Design review of a nanobody against a MerR family transcriptional regulator

The target is a MerR family DNA-binding transcriptional regulator from Actinomycetes, possibly a single domain of it: MSSPDAASSPDVASADRDEPTLKVGEVAERVRLSHRTVRYYDDEGLLTAARSAGNYRLYAERDVERLLLIRVLKPLGYTLEEMRELLHLVASLEDPDHRPTDREREELETFTVDVKRRRDRLAEQLAAADDFYASLEGRLG

The starting binder is a nanobody (VHH): QVQLVESGGGLVQAGGSLRLSCAASGFTVSSYNMYWYRQAPGKEREWVAAIFRVANIIEYADSVKGRFTISRDNAKNTVYLQMNSLKPEDTAVYYCYVGVKGDYWGQGTQVTVSA

The site combines a helical surface of the target, including Glu29, Arg30 and the stretch from Glu61 to Val72, with loop residues such as Arg32 and Ala13 to Arg17. It is rich in charges, with a small hydrophobic patch formed by Val64, Leu68 and Leu69. Residues are numbered sequentially along each chain, not by an antibody convention. All structures and binding outcomes described here come from computational prediction rather than measurement.

In the starting model, the binder's CDR2 covers the hydrophobic patch with Phe52, Val54 and Ile57, while its Arg53 and Glu59 form salt bridges nearby. From CDR1, Asn33 and Tyr35 hydrogen bond to target Glu61. Framework residues meet target Glu29, Arg30 and Arg32, and CDR3 rests against target Asp16 and Glu19. Each mutant is made from the current lead and compared with it, beginning with this starting design.

Ile57Lys, in CDR2, is predicted to be strongly deleterious. The binder's isoleucine lies against target Leu68, and with lysine in its place the binder cannot be positioned reliably, so there are no new contacts to inspect. A likely reason is that a flexible, charged side chain makes a poor cover for a leucine, and nearby target Arg71 may repel it as well. The starting design remains the current lead.

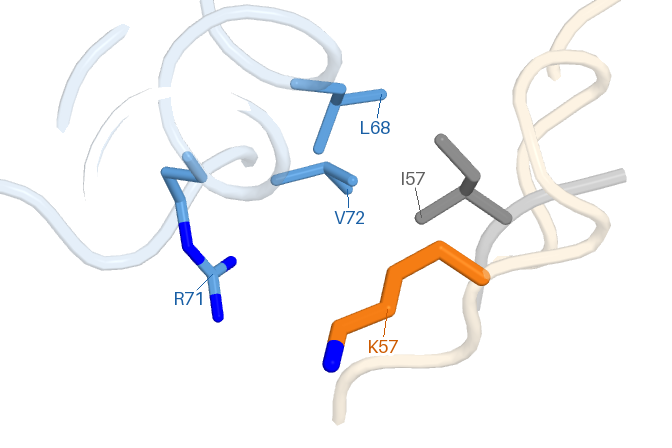
Ile57Lys is shown with the old side chain in gray, the new one in orange, and target Leu68, Arg71 and Val72 in blue. In every panel, a dashed line is a polar contact in that particular model; only those that persist from model to model count as bonds in the text.

The calculation heavily disfavors Ser31Tyr + Glu59Lys. Binder Ser31, in CDR1, only grazes target Arg17, whereas Glu59, in CDR2, leans on target Arg32 and forms a salt bridge with target Arg71. The mutant has no dependable binding geometry. Putting a positive charge beside two arginines is the more obvious liability, although the bulky tyrosine could contribute too. Neither swap is kept.

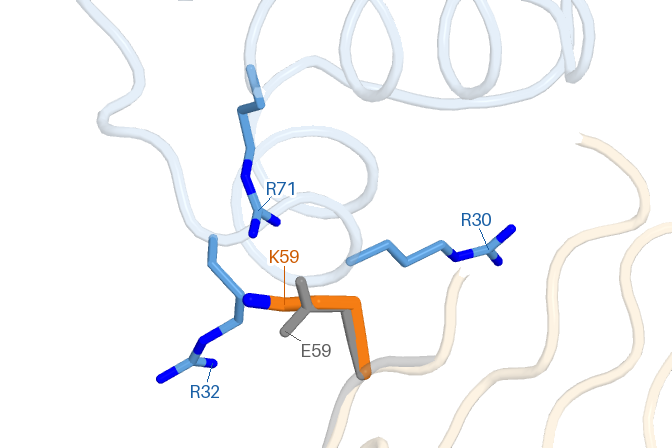
Glu59Lys appears beside target Arg30, Arg32 and Arg71, with the mutant laid onto the earlier design's pose.

Phe52Leu + Arg53Lys, both in CDR2, is expected to hurt a great deal. The binder's Phe52 ring touches target Arg30, Val64 and Leu68. Its Arg53 pairs with target Glu65 and Glu94, despite lying against the like-charged target Arg17. After the swaps, the model finds no convincing placement. Both preserve the general character of the side chain, but leucine lacks the broad face of a ring, and lysine is less able than arginine to bridge two carboxylates. Either loss could explain the result, and the current lead stands.

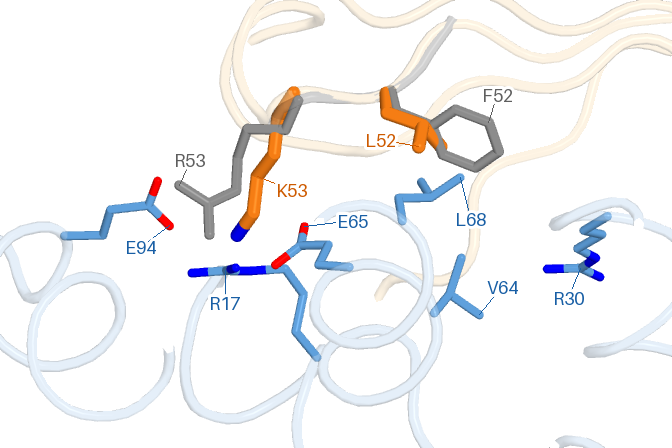
Phe52Leu + Arg53Lys is overlaid on the earlier design's pose, among target Arg17, Arg30, Val64, Glu65, Leu68 and Glu94.

Gly99Ile + Lys101Arg, in CDR3, is predicted to boost binding. Where binder Gly99 scarcely reaches target Glu61, isoleucine sits against it. Binder position 101 gives up its contacts with target Asp16 and Glu19, and the arginine only brushes target Ala13. The binder also shifts on the site: its Asn33 gains a hydrogen bond to target Glu65, its Tyr35 loses both bonding and packing with target Arg30, and its Trp47 leaves target Arg32. Isoleucine may fill empty space and restrain a loop that glycine leaves flexible, but the benefit cannot be assigned to either swap alone. Both are carried forward in the current lead.

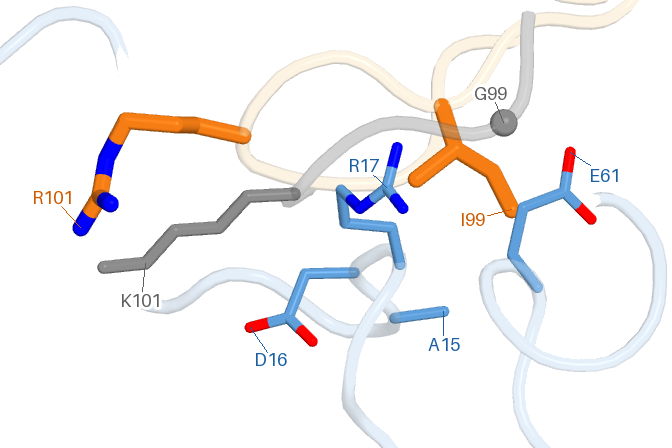
Gly99Ile + Lys101Arg is shown near target Ala15, Asp16, Arg17 and Glu61, with the old binder laid onto the new pose.

With Tyr35Leu, in CDR1, predicted binding diminishes sharply. In the current lead this tyrosine both rests on target Glu61 and hydrogen bonds to it, while the leucine mutant yields no trustworthy complex. Leucine is shorter and has no polar group, so it probably leaves the carboxylate without a suitable partner on this side. The tyrosine stays.

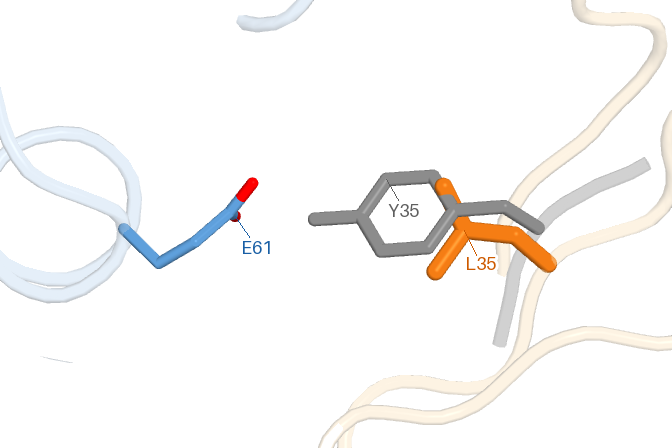
The Tyr35Leu swap is drawn next to target Glu61.

Tyr35Arg + Arg101Lys is strongly disfavored by the calculation. The first swap removes the tyrosine's contacts with target Glu61, and the second restores the starting CDR3 residue at a position that now has only a glancing contact with target Ala13. Arginine might seem a natural partner for glutamate, yet no reliable arrangement emerges. It may fit the space poorly or be repelled by target Arg30, though an effect from binder position 101 cannot be excluded. The pair is dropped.

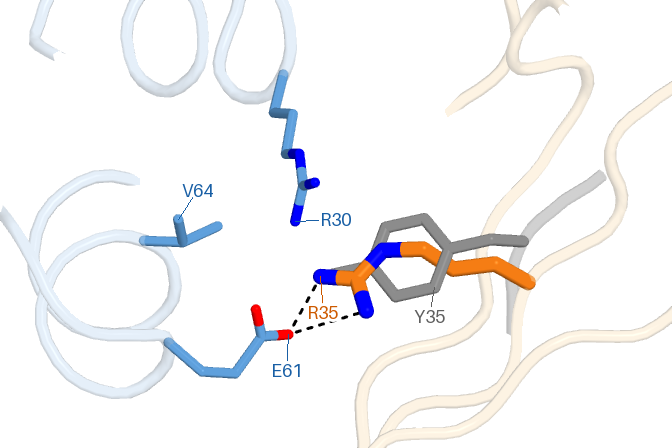
Tyr35Arg is shown with target Arg30, Glu61 and Val64.

Asp103Thr, in CDR3, is predicted to be beneficial. The aspartate has no consistent contact with the target, whereas threonine lightly touches target Ala13 and Ala15. Elsewhere, binder Arg53 gains packing against target Glu94. A small, neutral side chain plausibly approaches these alanines more easily than a carboxylate that prefers to stay in water, although such light contacts explain the gain only in part. Thr103 joins Ile99 and Arg101 in the current lead.

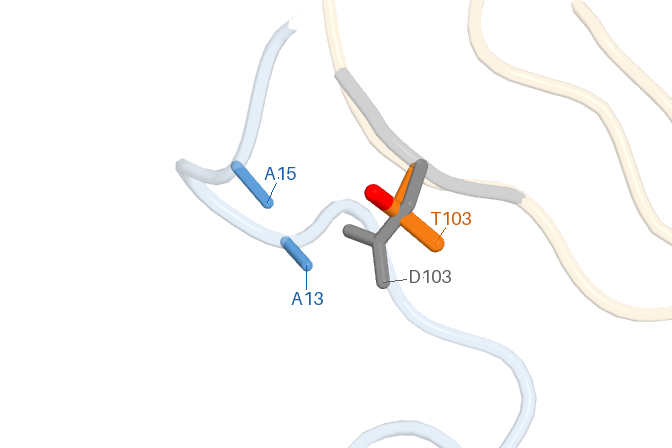
Asp103Thr is seen beside target Ala13 and Ala15, with the old binder superimposed on the new pose.

For Val54Ala + Tyr104Phe, the prediction is severely deleterious. Binder Val54, in CDR2, nestles against target Leu68 and Leu69, and binder Tyr104, in CDR3, lies on target Val12. The mutant's placement is too uncertain to interpret. Trimming valine to alanine probably uncovers part of the hydrophobic patch, but the tyrosine loses its hydroxyl at the same time, and the two effects cannot be separated. The current lead is unchanged.

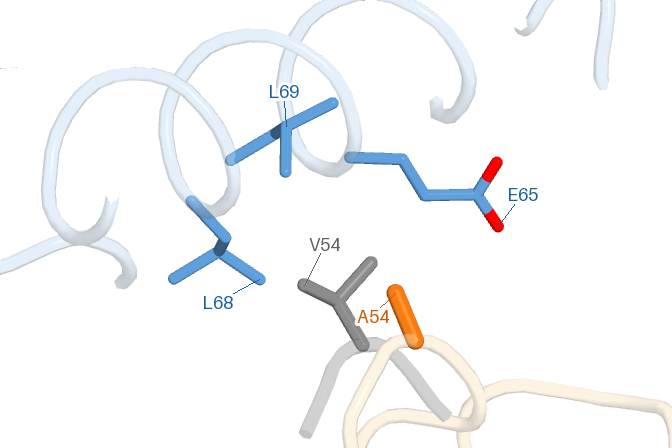
Val54Ala is drawn with target Glu65, Leu68 and Leu69.

Tyr35Phe is expected to hurt binding badly. This CDR1 swap retains the ring that lies against target Glu61 and removes only the hydroxyl, yet the binder no longer settles into a credible position. That points to the hydrogen bond with target Glu61 as an important part of what the tyrosine supplies. The same reading fits the leucine mutant, which cannot make that bond either. Binder Tyr35 is retained.

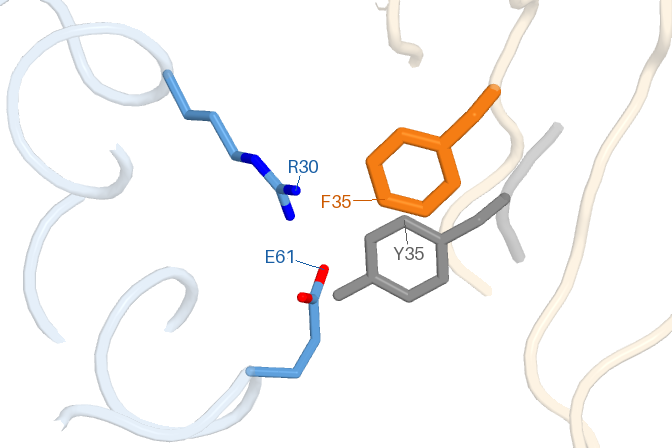
Tyr35Phe appears alongside target Arg30 and Glu61.

Tyr35Lys is predicted to diminish binding greatly. Lysine could in principle replace the tyrosine's hydrogen bond to target Glu61 with a salt bridge, but the model offers no well-defined complex. Taken with the leucine, phenylalanine and arginine mutants, this suggests that neither hydrophobic bulk nor an opposite charge is enough. The position seems to need a neutral hydrogen bond donor held at the proper distance by a rigid ring. The swap is set aside.

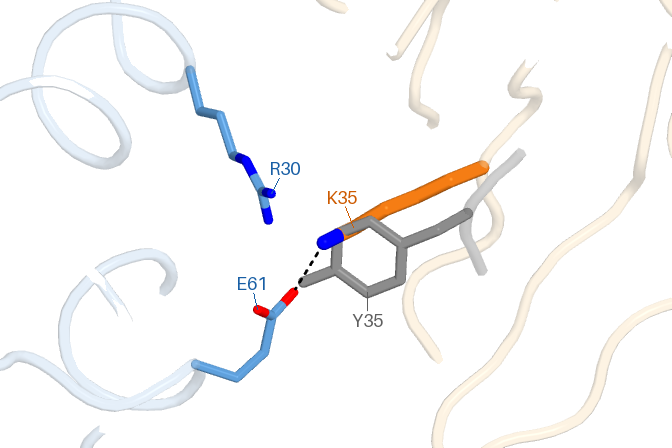
Target Arg30 and Glu61 are shown around the Tyr35Lys swap.

Val54Tyr + Glu59Leu, both in CDR2, is disfavored by a wide margin in the calculation. A large ring replaces the compact valine on target Leu68 and Leu69. Leucine replaces a glutamate that contacts target Arg30 and Arg32 and pairs with target Arg71. With no reliable structure for the mutant, crowding and the lost salt bridge are both reasonable explanations. Both mutants that remove binder Glu59 fare poorly, but each carries another swap, so the case for that charge is indirect. Neither swap goes forward.

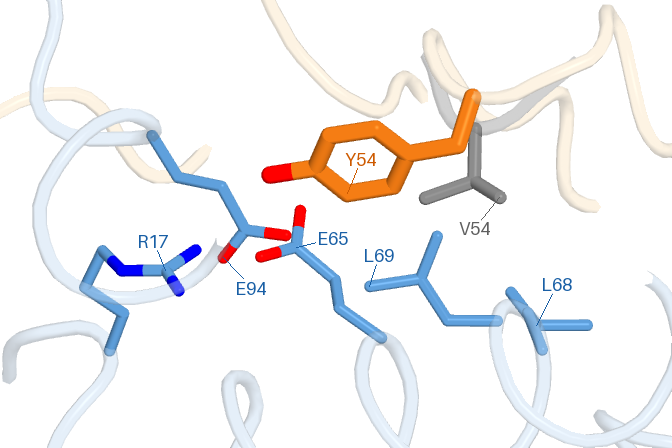
Val54Tyr is laid onto the earlier design's pose, with target Arg17, Glu65, Leu68, Leu69 and Glu94 drawn.

Val54Ile is predicted to be roughly neutral. The binder's valine contacts target Leu68 and Leu69, while the slightly longer isoleucine rests against target Glu65 instead. The position apparently tolerates another branched hydrophobic residue of similar size, with the extra carbon changing the contacts to no clear advantage. The current lead keeps valine.

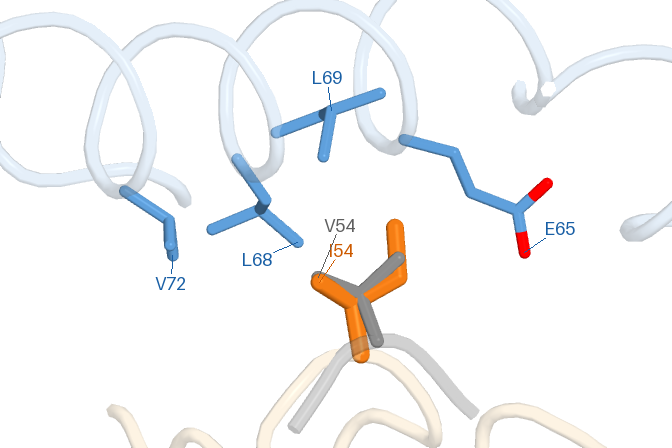
Val54Ile is shown among target Glu65, Leu68, Leu69 and Val72.

The calculation favors Val100Asp, in CDR3. Valine has no persistent target contact in the current lead, whereas the backbone of the aspartate hydrogen bonds to the backbone of target Arg17. Binder Thr103 gains a similar bond with target Ala15, and binder Tyr35 and Phe52 regain packing against target Arg30. In exchange, binder Tyr32 leaves target Pro96, and binder Arg53 loses a hydrogen bond to the backbone of target Glu94. Although the swap puts an acid near an arginine, the modelled link between them runs through the main chain. The aspartate may therefore help by letting CDR3 line up along the target loop. This mutant becomes the current lead.

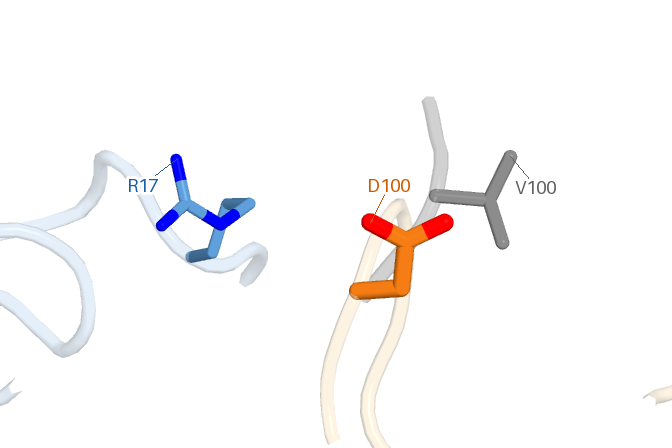
Val100Asp is drawn beside target Arg17.

Ile99Tyr, in CDR3, is expected to hurt substantially. The isoleucine fits among target Ala15, Asp16, Arg17 and Glu61, touching both loop and helix. Tyrosine keeps only the Arg17 and Glu61 contacts, and the binder moves. Its Asn33 loses the hydrogen bond to target Glu61 and its packing against target Glu65, while its Tyr35 comes away from target Arg30. The long, flat ring probably cannot occupy the isoleucine's space without disturbing the neighboring CDR1 contacts. Ile99 stays in the current lead.

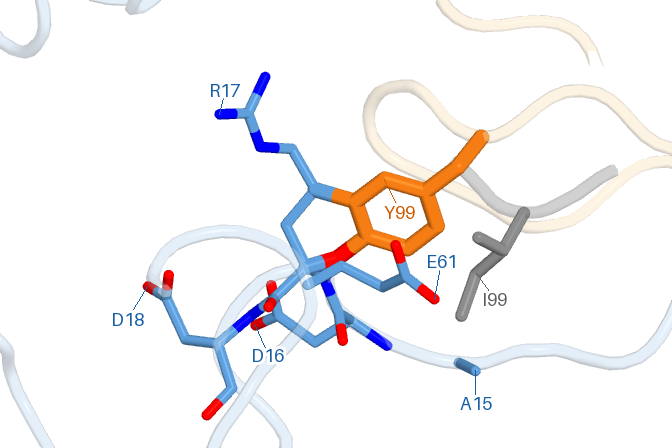
Ile99Tyr is shown with target Ala15, Asp16, Arg17, Asp18 and Glu61.

Phe52Arg, in CDR2, is predicted to be highly deleterious. The phenylalanine spans target Arg30, Val64 and Leu68, and the arginine mutant cannot be placed with any certainty. The swap would bring a charge onto the hydrophobic patch and close to another arginine, both of which are likely to be costly. A preference for an aromatic ring here also fits the earlier double mutant containing Phe52Leu. The swap is not adopted.

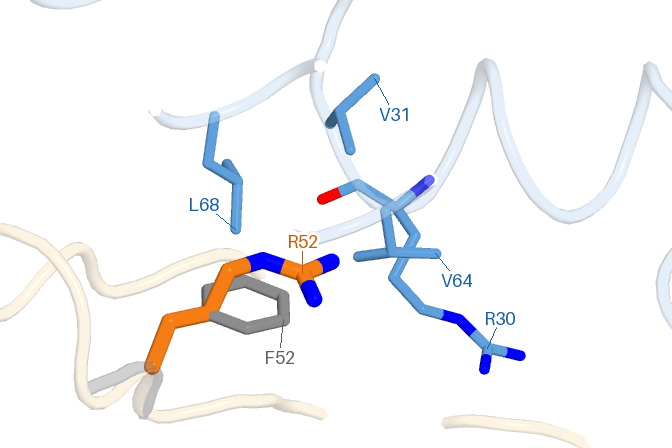
Phe52Arg is superimposed on the earlier design's pose, beside target Arg30, Val31, Val64 and Leu68.

The best design overall carries Gly99Ile + Val100Asp + Lys101Arg + Asp103Thr, all in CDR3. The calculation favors it by a large margin over the start and models its interface with confidence. Its sequence is: QVQLVESGGGLVQAGGSLRLSCAASGFTVSSYNMYWYRQAPGKEREWVAAIFRVANIIEYADSVKGRFTISRDNAKNTVYLQMNSLKPEDTAVYYCYVIDRGTYWGQGTQVTVSA

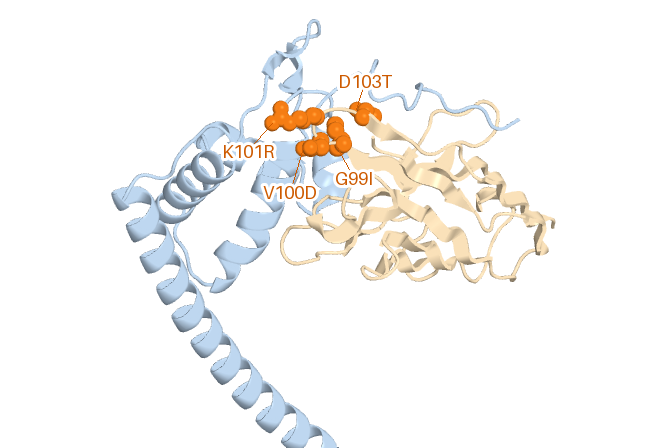
The whole final complex is shown with the target in pale blue, the binder in pale orange, and the side chains that differ from the start as orange spheres.

Against this target, the predictions favor a binder that covers the Val64, Leu68 and Leu69 patch with well-fitted hydrophobic side chains: an aromatic ring at binder position 52, valine or isoleucine at 54, and isoleucine at 57. Beside the patch they favor precise polar contacts. The best supported is binder Tyr35 donating its hydroxyl hydrogen to target Glu61. In the final model, binder Asn33 also bonds to target Glu61 and Glu65, and binder Arg53 pairs with target Glu65. The basic edge of the site is met by acids, with binder Glu59 bridging target Arg32 and Arg71 and binder Asp62 pairing with target Arg32. Framework residues Tyr37 and Trp47 add contacts with target Arg30, though they, like binder Asn33 and Asp62, are untested by swaps.

Along the target's Ala15 to Arg17 loop, the predictions favor a CDR3 with a branched hydrophobic residue at 99 and small polar residues at 100 and 103, where aspartate and threonine make backbone hydrogen bonds. They disfavor positive charge at binder positions 52 and 57, a bulky tyrosine at 99, and every tested replacement of Tyr35, even phenylalanine. On the weaker evidence of paired swaps, they also argue against removing the acid at binder position 59, exchanging Arg53 for lysine, or making position 54 much smaller or larger.